# Tuning a minibinder against a radical SAM domain protein

The target is a radical SAM domain protein.

Target sequence: MNEHKNMDYLNVMVDLAGCPNRCRHCWLGSHKNGNISVDEFREISDQFKNWRDENGNGISELGFFSWWREPDFCDDYRELWALEQELSSPGRAQRFELLSIWRMARDESYAKWAATLGPKVCQITFFGMEGNTDWGTRRTGAFRDNLLATEQLLAAGIAPRWQLFITKKCLNELNEFVKLISDLKLVERCLLIGQKFDFFIGGMSPEGNGYELDRERLELDDLALIPEAMTRLSRNGLYLLGKPESELYVELVKTDSPPNIDTNVKSLVVNADFDVYPNVAEPTEWWRLGNLKRDGVDTIMKAYRDETTPGMRANRSMPISELTRRYGDPYSRKLYQKSDLICRFMHQWGVDYMEGNE

Starting binder: MLEELLAKYGEDDLFFLLRNVVLALTGEITFGQLYIALMSNKHLKEESEIIEDTIDFTFENLEEAEKAVFDDEKFREFLDKFVEKYKG

Computed backbone of the complex, before any changes:
Amino acid sequence: MNEHKNMDYLNVMVDLAGCPNRCRHCWLGSHKNGNISVDEFREISDQFKNWRDENGNGISELGFFSWWREPDFCDDYRELWALEQELSSPGRAQRFELLSIWRMARDESYAKWAATLGPKVCQITFFGMEGNTDWGTRRTGAFRDNLLATEQLLAAGIAPRWQLFITKKCLNELNEFVKLISDLKLVERCLLIGQKFDFFIGGMSPEGNGYELDRERLELDDLALIPEAMTRLSRNGLYLLGKPESELYVELVKTDSPPNIDTNVKSLVVNADFDVYPNVAEPTEWWRLGNLKRDGVDTIMKAYRDETTPGMRANRSMPISELTRRYGDPYSRKLYQKSDLICRFMHQWGVDYMEGNE
Amino acid sequence: MLEELLAKYGEDDLFFLLRNVVLALTGEITFGQLYIALMSNKHLKEESEIIEDTIDFTFENLEEAEKAVFDDEKFREFLDKFVEKYKG
């Protein structure tokens, strides 16, 4: 079913705030920080507010976000929050467990301000201890910032949630990582502020930058190297690391339905060059809906609602069994969630499509 | 049995939440897609605890969840089981 025809709401995420990181696992890929102005953000909002479908109906509720990667990274963050509230339908603009770890580590007033916005929990991403976390984020000091932000969040009554993306590189330091959590007393400290400390371990998305990180993806044999203490600490244990590709292959080669990698979610991304992507897949050329400055909102919305991009068409029509036979490896012991593996196949399809080999 | 949860979230919001969690945990959508879905529901944005409880409930009942997720009638039965666990 094409849920994109129903414009009861739409979120528009504008890459104004940017990001201090260039994470090796980022499913959004690598992007320079944009230079979208506040005036341009207002102009984008006006275009979507003024859009009408073929029956004269507009979008019933709109959410405008000045960020796509890291909220509040830019200096104007408080004014941008106020602007998001002004431009958006009531309740649509929000931070939802994502805050600027970079700013939190440098500005003691930020966590107090963020606490007024509603979040009770804030996600913090690790790749291991300091060396591996800084390597994974491509930013020296990211691990230290994570620790400082943890302190600032707790002081402000916000529970840190730690997520570890496990790679082959970090396997030998996992006991040290568990000890760090214990030494910081994160479970007890979160309880003292009325929250639970959550810790998750998972694999990387194979989209965007993560496609190139596949050599660091864990294999079945690597699971024995994960300490039992870490497995017990992790919500859902090791489940989020997934299953061997060889096991998933058996199921997927028989699956004739298309990927359908989206949900009922209607969300667009506007990058710093004003290219627009549906925010359900990596922002590549085969998903690109158009450019707001060159093509205008009517063209963008027609492409989105009619699902006319090559990526969107393949997403609705290419059998998973065909993708699996073409791109799957029935002997691979690399671990994937099923949805991530399908996204890897769609990426490989997209590259072939662009090269004329699909 | 549903009064406390339905008074706070509404049946449609709980259905939306639980279904997207099930889709993610059964591998039908990615966790990034789950995040976007949760962020898009204006009533659930500050409710980390119930989100985490739906994850735990789904994990404890994966086989049933997978069989029900694409059948609205079966999935409403699955939702009722979740609500009963809360004693709401």
């Amino acid at each position: 079913m094409n849920e994109h025809k129903n414009m009861d709401y739409l979120n528009v995420m504008v890459d104004l705030a940017g990001c201090p990181n260039r994470c090796r696992h980022c499913w959004l890929g690598s992007h320079k920080n944009g230079n979208i102005s506040v005036d341009e953000f207002r102009e984008i909002s006006d275009q979507f507010k003024n859009w009408r479908d073929e029956n004269g109906n507009g979008i019933s509720e709109l959410g405008f976000f000045s960020w796509w990667r890291e909220p509040d990274f830019c200096d104007d963050y408080r004014e941008l929050w106020a602007l998001e509230q002004e431009l958006s339908s009531p309740g649509r603009a929000q931070r939802f467990e994502l805050l600027s770890i970079w700013r939190m580590a440098r500005d003691e007033s930020y966590a107090k301000w963020a606490a007024t916005l509603g979040p009770k929990v804030c996600q913090i991403t690790f790749f291991g201890m300091e060396g591996n976390t800084d390597w994974g984020t491509r930013r020296t000091g990211a691990f230290r910032d994570n620790l400082l932000a943890t302190e600032q969040l707790l002081a402000a009554g916000i529970a840190p949630r730690w997520q570890l993306f496990i790679t082959k590189k970090c396997l030998n330091e996992l006991n040290e990582f568990v000890k760090l959590i214990s030494d910081l007393k994160l479970v007890e400290r979160c309880l003292l502020i009325g929250q639970k400390f959550d810790f998750f371990i998972g694999g990387m998305s194979p989209e965007g930058n993560g496609y190139e990180l596949d050599r660091e993806r864990l294999e079945l044999d690597d699971l024995a190297l994960i300490p039992e203490a870490m497995t017990r600490l992790s919500r859902n244990g090791l489940y989020l690391l997934g299953k061997p590709e060889s096991e998933l292959y058996v199921e997927l080669v028989k699956t004739d339905s298309p990927p359908n990698i989206d949900t009922n979610v209607k969300s667009l991304v506007v990058n710093a060059d004003f290219d627009v992507y549906p925010n359900v897949a990596e922002p590549t050329e085969w998903w690109r809906l158009g450019n707001l400055k060159r093509d205008g909102v009517d063209t963008i919305m027609k492409a989105y609602r009619d699902e006319t991009t090559p990526g969107m068409r393949a997403n609705r029509s290419m059998p998973i069994s065909e993708l699996t036979r073409r791109y799957g490896d029935p002997y691979s012991r690399k671990l994937y969630q099923k949805s991530d593996l399908i996204c890897r196949f769609m990426h490989q399809w997209g590259v072939d499509y662009m090269e004329g080999n699909e | 049995m549903l009064e406390e949860l339905l008074a706070k979230y509404g049946e449609d919001d709980l259905f939306f939440l639980l279904r997207n969690v099930v889709l993610a945990l059964t591998g039908e959508i990615t966790f990034g897609q789950l995040y976007i879905a949760l962020m898009s529901n204006k009533h659930l944005k500050e409710e980390s605890e119930i989100i985490e409880d739906t994850i735990d409930f789904t994990f404890e009942n994966l086989e049933e969840a997978e069989k029900a997720v694409f059948d609205d009638e079966k999935f409403r039965e699955f939702l009722d089981k979740f609500v009963e666990k809360y004693k709401g």

All structures and changes in binding described here are computed, not measured.

## N41D/S48R/K87Y

Binder Ser48, in helix 4, hydrogen-bonds to target Glu97 and packs against Val121. The binder's loop residue Asn41 and helix 6 residue Lys87 make no lasting contact.

The candidate outperforms the start in silico and becomes the incumbent. Asp41 makes a backbone hydrogen bond to target Gln94, Arg48 grazes Glu97 and Lys120, and Tyr87 stays unengaged. Binder Leu44 also settles against target Phe96. Arginine plausibly suits the acidic Glu97, but no change can be credited alone.

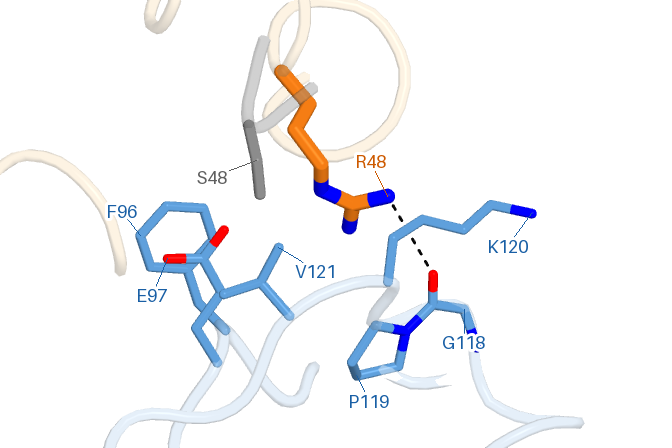
S48R near target Glu97, Lys120 and Val121, with the old side chain gray, the new one orange and target residues blue. The close-ups each come from a single predicted structure, whose polar contacts are dashed; the discussion ignores those that don't recur across predictions.

## G27T/T30N/F31Y

The binder's loop residues Gly27 and Thr30 make backbone hydrogen bonds with target Ser339, and Thr30 also touches Glu207. Binder Phe31, in helix 3, rests on target Leu240.

The predicted loss is large, and no reliable binding mode emerges. Glycine allows backbone shapes that branched threonine resists, so the loop may no longer fit Ser339.

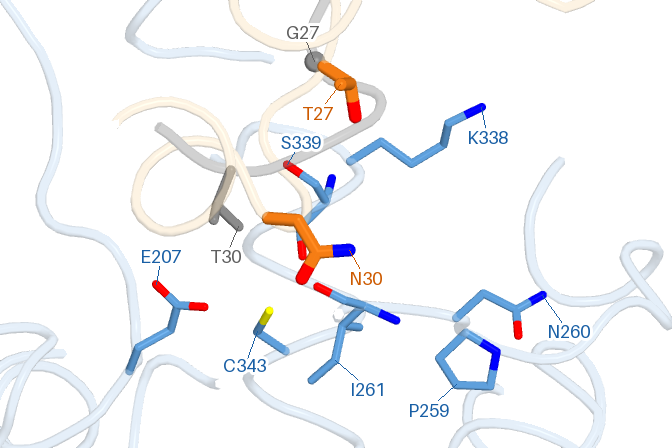
T30N and G27T overlaid on the incumbent's pose, near target Glu207, Lys338 and Ser339.

## L25V/G27Y/L62Y

Besides Gly27, this changes binder Leu25 in helix 2, which brushes target Tyr239, Leu240 and Gln337, and binder Leu62 in helix 5, which packs against Tyr239.

The set is expected to hurt. Val25 only skims target Leu240, Tyr62 adds a hydrogen bond to Gln337, and Tyr27 leans on Ser339. The binder shifts, losing its loop's hydrogen bonds to Ser339 and the salt bridge from its Glu28 to target Lys338. A side chain at 27 probably disturbs that close backbone approach.

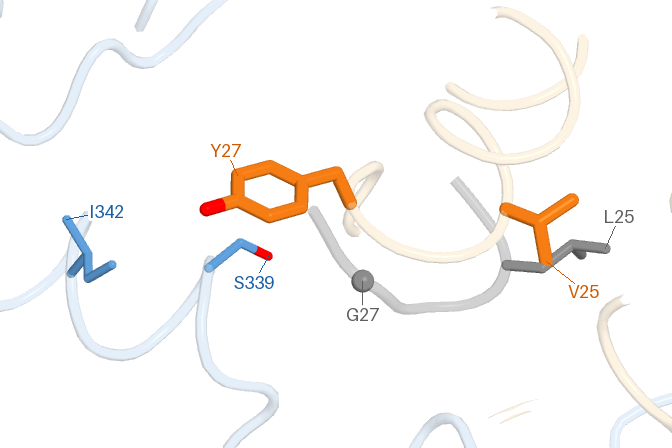
G27Y and L25V near target Ser339 and Ile342, with the old binder overlaid on the new pose.

## I36L/A37L/E66M

In binder helix 3, Ile36 sits against target Trp27, Val265 and Asn279, while Ala37 just reaches Val265. Binder Glu66, in helix 5, hydrogen-bonds to target Tyr239.

This candidate underperforms badly in silico. Leu36 loses target Val265, Leu37 packs there instead, and Met66 cannot keep the hydrogen bond. Altered fit around Val265 may contribute, though these modest differences hardly explain so large a drop.

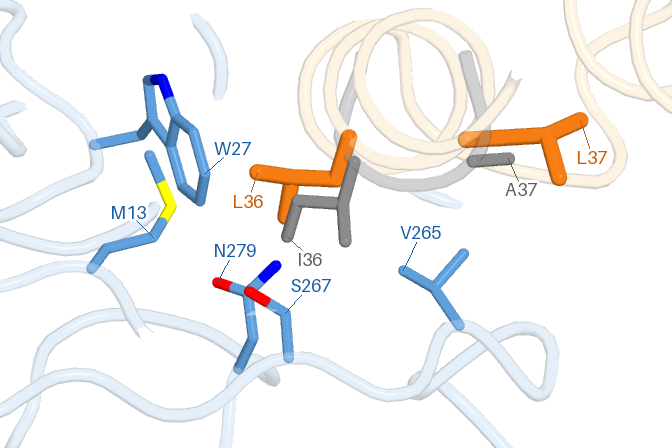
I36L and A37L among target Trp27, Val265 and Asn279.

## S40Q/D41A/E66V

Binder Ser40, ending helix 3, touches target Tyr9 and hydrogen-bonds to Asn11 and, through its backbone, Arg92. Binder Asp41 and Glu66 bond to target Gln94 and Tyr239, respectively.

The changes are computed to be unfavorable. Gln40 trades target Asn11 for a bond to Tyr9, Ala41 keeps the backbone bond, and Val66 disengages. Binder Asp56 also loses a salt bridge to target Lys196. The missing polar links are a plausible cost.

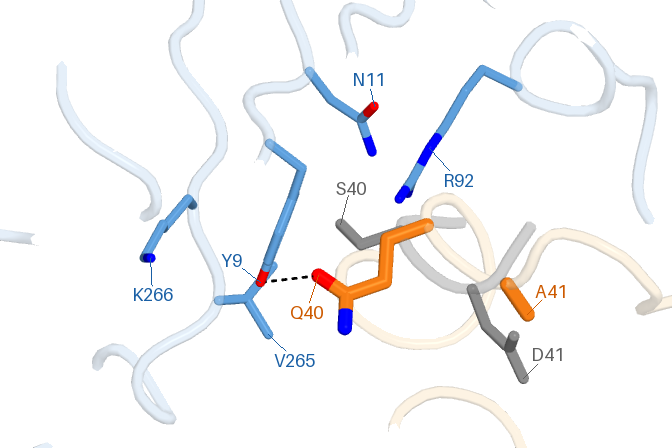
S40Q and D41A near target Tyr9, Asn11, Arg92 and Val265.

## G27Q/F31M/Q33H

Binder Gly27 holds target Ser339, and Phe31 meets Leu240. Gln33, in binder helix 3, hydrogen-bonds to the backbone of target Ile261 and packs against Ile261 and Thr263.

A steep predicted loss follows, with no dependable placement of the binder. Replacing glycine is again a suspect, although histidine's shorter reach could also matter.

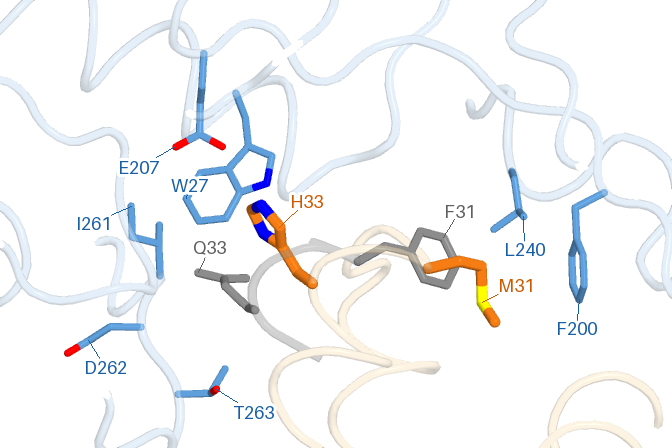
Q33H and F31M with target Leu240, Ile261 and Thr263.

## L25M/A37N/L44Y

Binder Leu25 and Ala37 make only glancing contacts, around target Tyr239 and Val265, respectively. Leu44, in binder helix 4, lies against target Gln94 and Phe96.

Predicted binding is essentially unchanged, so the incumbent stays. Met25 remains marginal, Asn37 hydrogen-bonds to target Thr263, and Tyr44 keeps Phe96 while bonding to Glu97. New hydrogen bonds may merely repay the cost of removing water from polar groups.

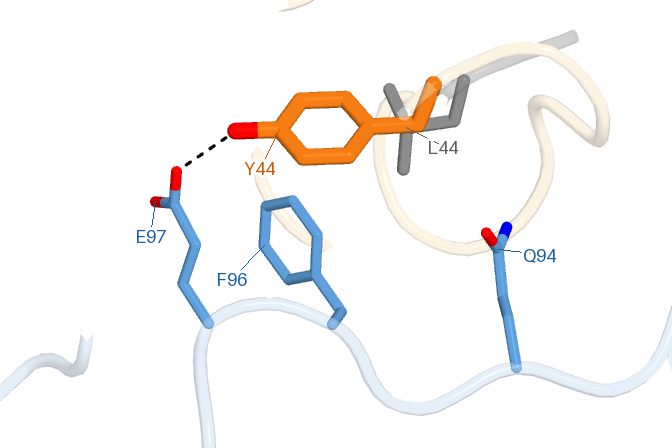
L44Y beside target Gln94, Phe96 and Glu97.

## E11S/Q33E/L62P

Binder Glu11, in helix 2, has no persistent partner. Binder Gln33 bonds to the backbone of target Ile261, and Leu62 packs against Tyr239.

The result is a predicted gain, and all three changes join the incumbent. Glu33 hydrogen-bonds to the backbone of target Asp262, Thr263 and Asn264. Pro62 retains Tyr239, Ser11 stays uninvolved, and binder Thr30 releases target Ser339. A carboxylate suits a run of backbone NH groups, which may outweigh repulsion from Asp262, though Q33E is not tested alone.

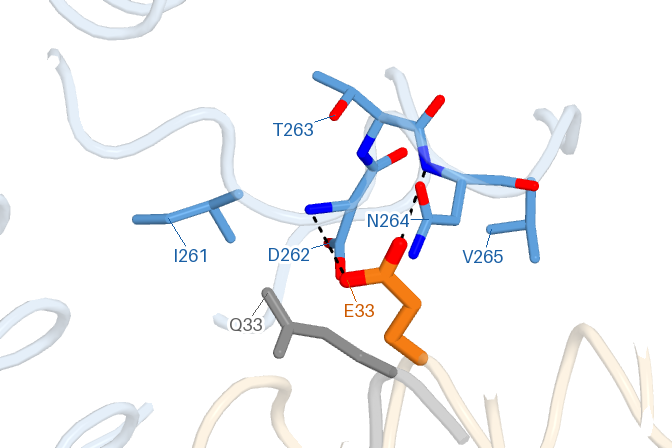
Q33E beside target residues Ile261 through Val265.

## T26F/A37Y/K42S

Binder Thr26, in helix 2, lightly touches target Tyr239 and Gln337, as Ala37 does Val265. The binder's loop residue Lys42 forms a salt bridge with target Glu61 and packs against Gly91 and Arg92.

The combination is expected to hurt severely, and the model finds no convincing complex. Serine cannot replace the salt bridge, and two new rings may crowd the interface.

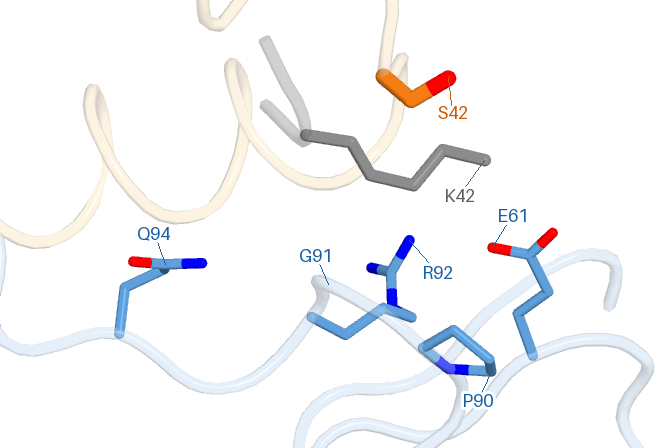
K42S near target Glu61, Gly91 and Arg92.

## I55Q/D56K/F59E

In binder helix 4, Ile55 packs against target Arg235, and Asp56 forms salt bridges with Lys196 and Arg235. Binder Phe59 nestles among target Phe200, Arg235, Asn236, Tyr239 and Leu240.

This is computed to be strongly unfavorable, leaving the pose uncertain. Lys56 would face positive charges, while Glu59 would put a carboxylate in a largely nonpolar pocket.

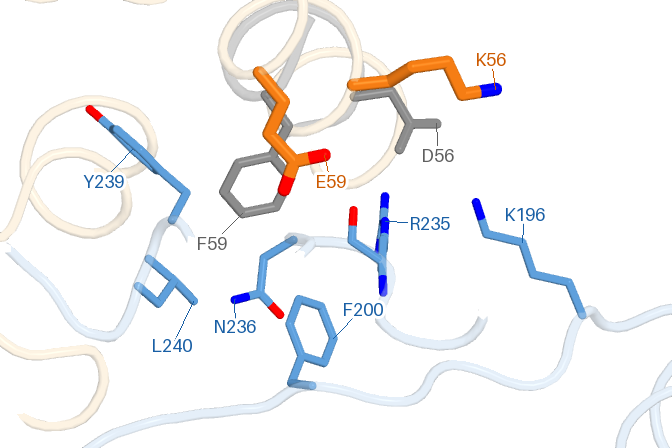
F59E and D56K overlaid on the incumbent's pose, near target Lys196, Phe200, Arg235 and Tyr239.

## Y35F/L38D/I55S

From binder helix 3, Tyr35 contacts target Trp67 and Leu98, and Leu38 contacts Phe96. Binder Ile55 lies along target Arg235.

The candidate falls far short in silico, with no trustworthy docking. Asp38 and Ser55 both remove hydrophobic surface, and a charge against target Phe96 is likely costly.

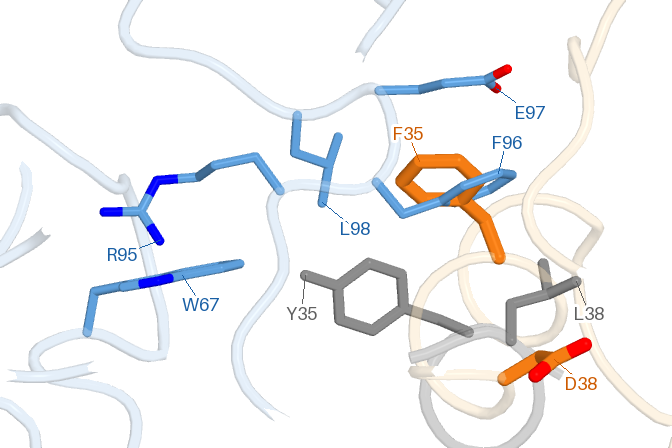
L38D and Y35F overlaid on the incumbent's pose, near target Trp67, Phe96 and Leu98.

## A24H/G27N/F59D

Binder Ala24, in helix 2, grazes target Gln337. Binder Gly27 pairs with target Ser339, and Phe59 fills the pocket by Phe200.

A heavy predicted loss leaves no credible pose. Disrupting either the glycine loop or the aromatic packing could account for it.

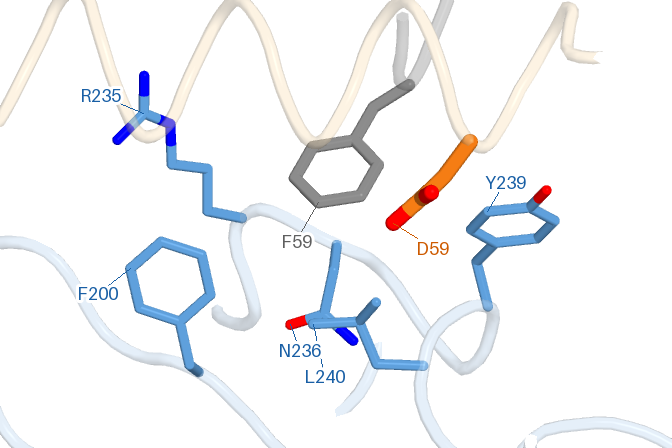
F59D overlaid on the incumbent's pose, among target Phe200, Tyr239 and Leu240.

## R48M/F59L/E66M

In the incumbent, binder Arg48 forms a salt bridge with target Glu97 and hydrogen-bonds to Gln195. Binder Phe59 and Glu66 both engage target Tyr239.

These changes are expected to hurt greatly, and the binder's position is unresolved. The methionines forfeit polar bonds, and leucine, though hydrophobic, may fill the pocket less well than a ring.

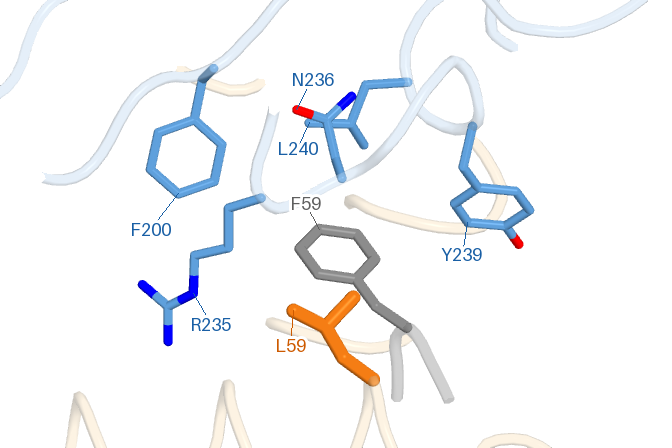
F59L overlaid on the incumbent's pose, near target Phe200, Arg235 and Tyr239.

## L23E/D41Q/E52K

Binder Leu23, in helix 2, skims target Asn264, and Asp41 bonds to Gln94. Glu52, in binder helix 4, makes a salt bridge and a backbone hydrogen bond with target Arg235, despite nearby acidic Glu97 and Asp198.

The computed effect is sharply unfavorable. Glu23 disengages, Gln41 preserves the backbone bond, and Lys52 only brushes target Lys196. Pairing with Arg235 seems to matter more than escaping the neighboring acids.

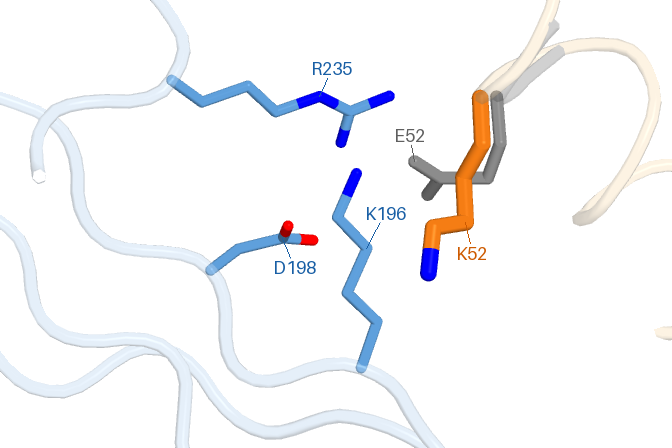
E52K near target Lys196, Asp198 and Arg235.

## F31L/K45R/F59T

Binder Phe31 and Phe59 both contact target Leu240, with Phe59 occupying the adjoining pocket. Lys45, in binder helix 4, just reaches target Gly118.

The candidate underperforms in silico. Arg45 packs against target Gly118, but Leu31 loses contact, and Thr59 exchanges its packing for a hydrogen bond to Asn236. That bond probably cannot make up for the missing aromatic surface.

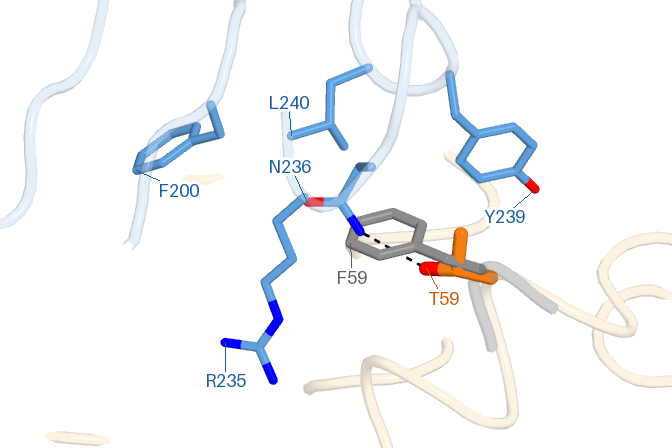
F59T among target Phe200, Asn236, Tyr239 and Leu240.

## K45Y/F59D/E66W

Binder Lys45 sits at the edge of target Gly118, while Phe59 packs against target Tyr239 and Glu66 hydrogen-bonds to it.

The predicted loss is severe, with no well-defined complex. Small, charged aspartate likely suits the pocket poorly, and tryptophan may disturb the Tyr239 contact further.

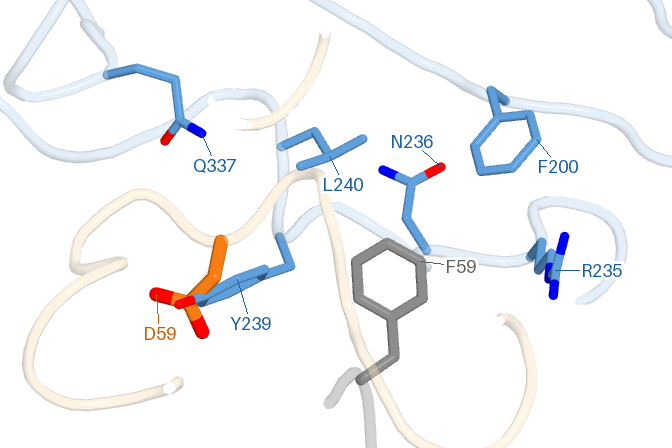
F59D overlaid on the incumbent's pose, near target Phe200, Tyr239 and Gln337.

## What the predictions favor

The best design carries E11S/Q33E/N41D/S48R/L62P/K87Y. It far outperforms the start in silico, with a confidently modelled interface.

Final binder: MLEELLAKYGSDDLFFLLRNVVLALTGEITFGELYIALMSDKHLKEEREIIEDTIDFTFENPEEAEKAVFDDEKFREFLDKFVEKYYG

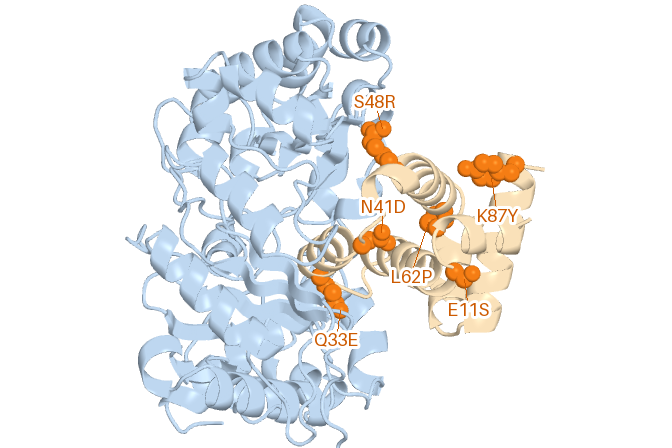
The final complex, with the target pale blue, the binder pale orange and side chains that differ from the start as orange spheres.

Because changes come in groups, preferences at individual positions remain inferences. The most consistent are binder Phe59, in the pocket by target Phe200, Tyr239 and Leu240, and binder Gly27, against target Ser339. Every candidate replacing either shows a predicted loss, as do those replacing binder Phe31 or Glu66.

Binder helix 3 appears to need hydrophobic side chains: Tyr35 against target Trp67 and Leu98, Ile36 against Val265, and Leu38 and the never-varied Met39 against Phe96.

Around this packing, the predictions favor complementary polar groups. Binder Glu52 and Asp56 meet target Arg235, binder Lys42 and Arg48 meet target Glu61 and Glu97, respectively, and binder Glu33 grips the target backbone from Asp262 to Asn264. Binder Ser40 and Glu66 supply hydrogen bonds to target Asn11 and Tyr239.

The predictions argue against reversing those charges, shrinking or charging the hydrophobic anchors, giving binder position 27 a side chain, and placing bulky leucine or tyrosine at binder position 37.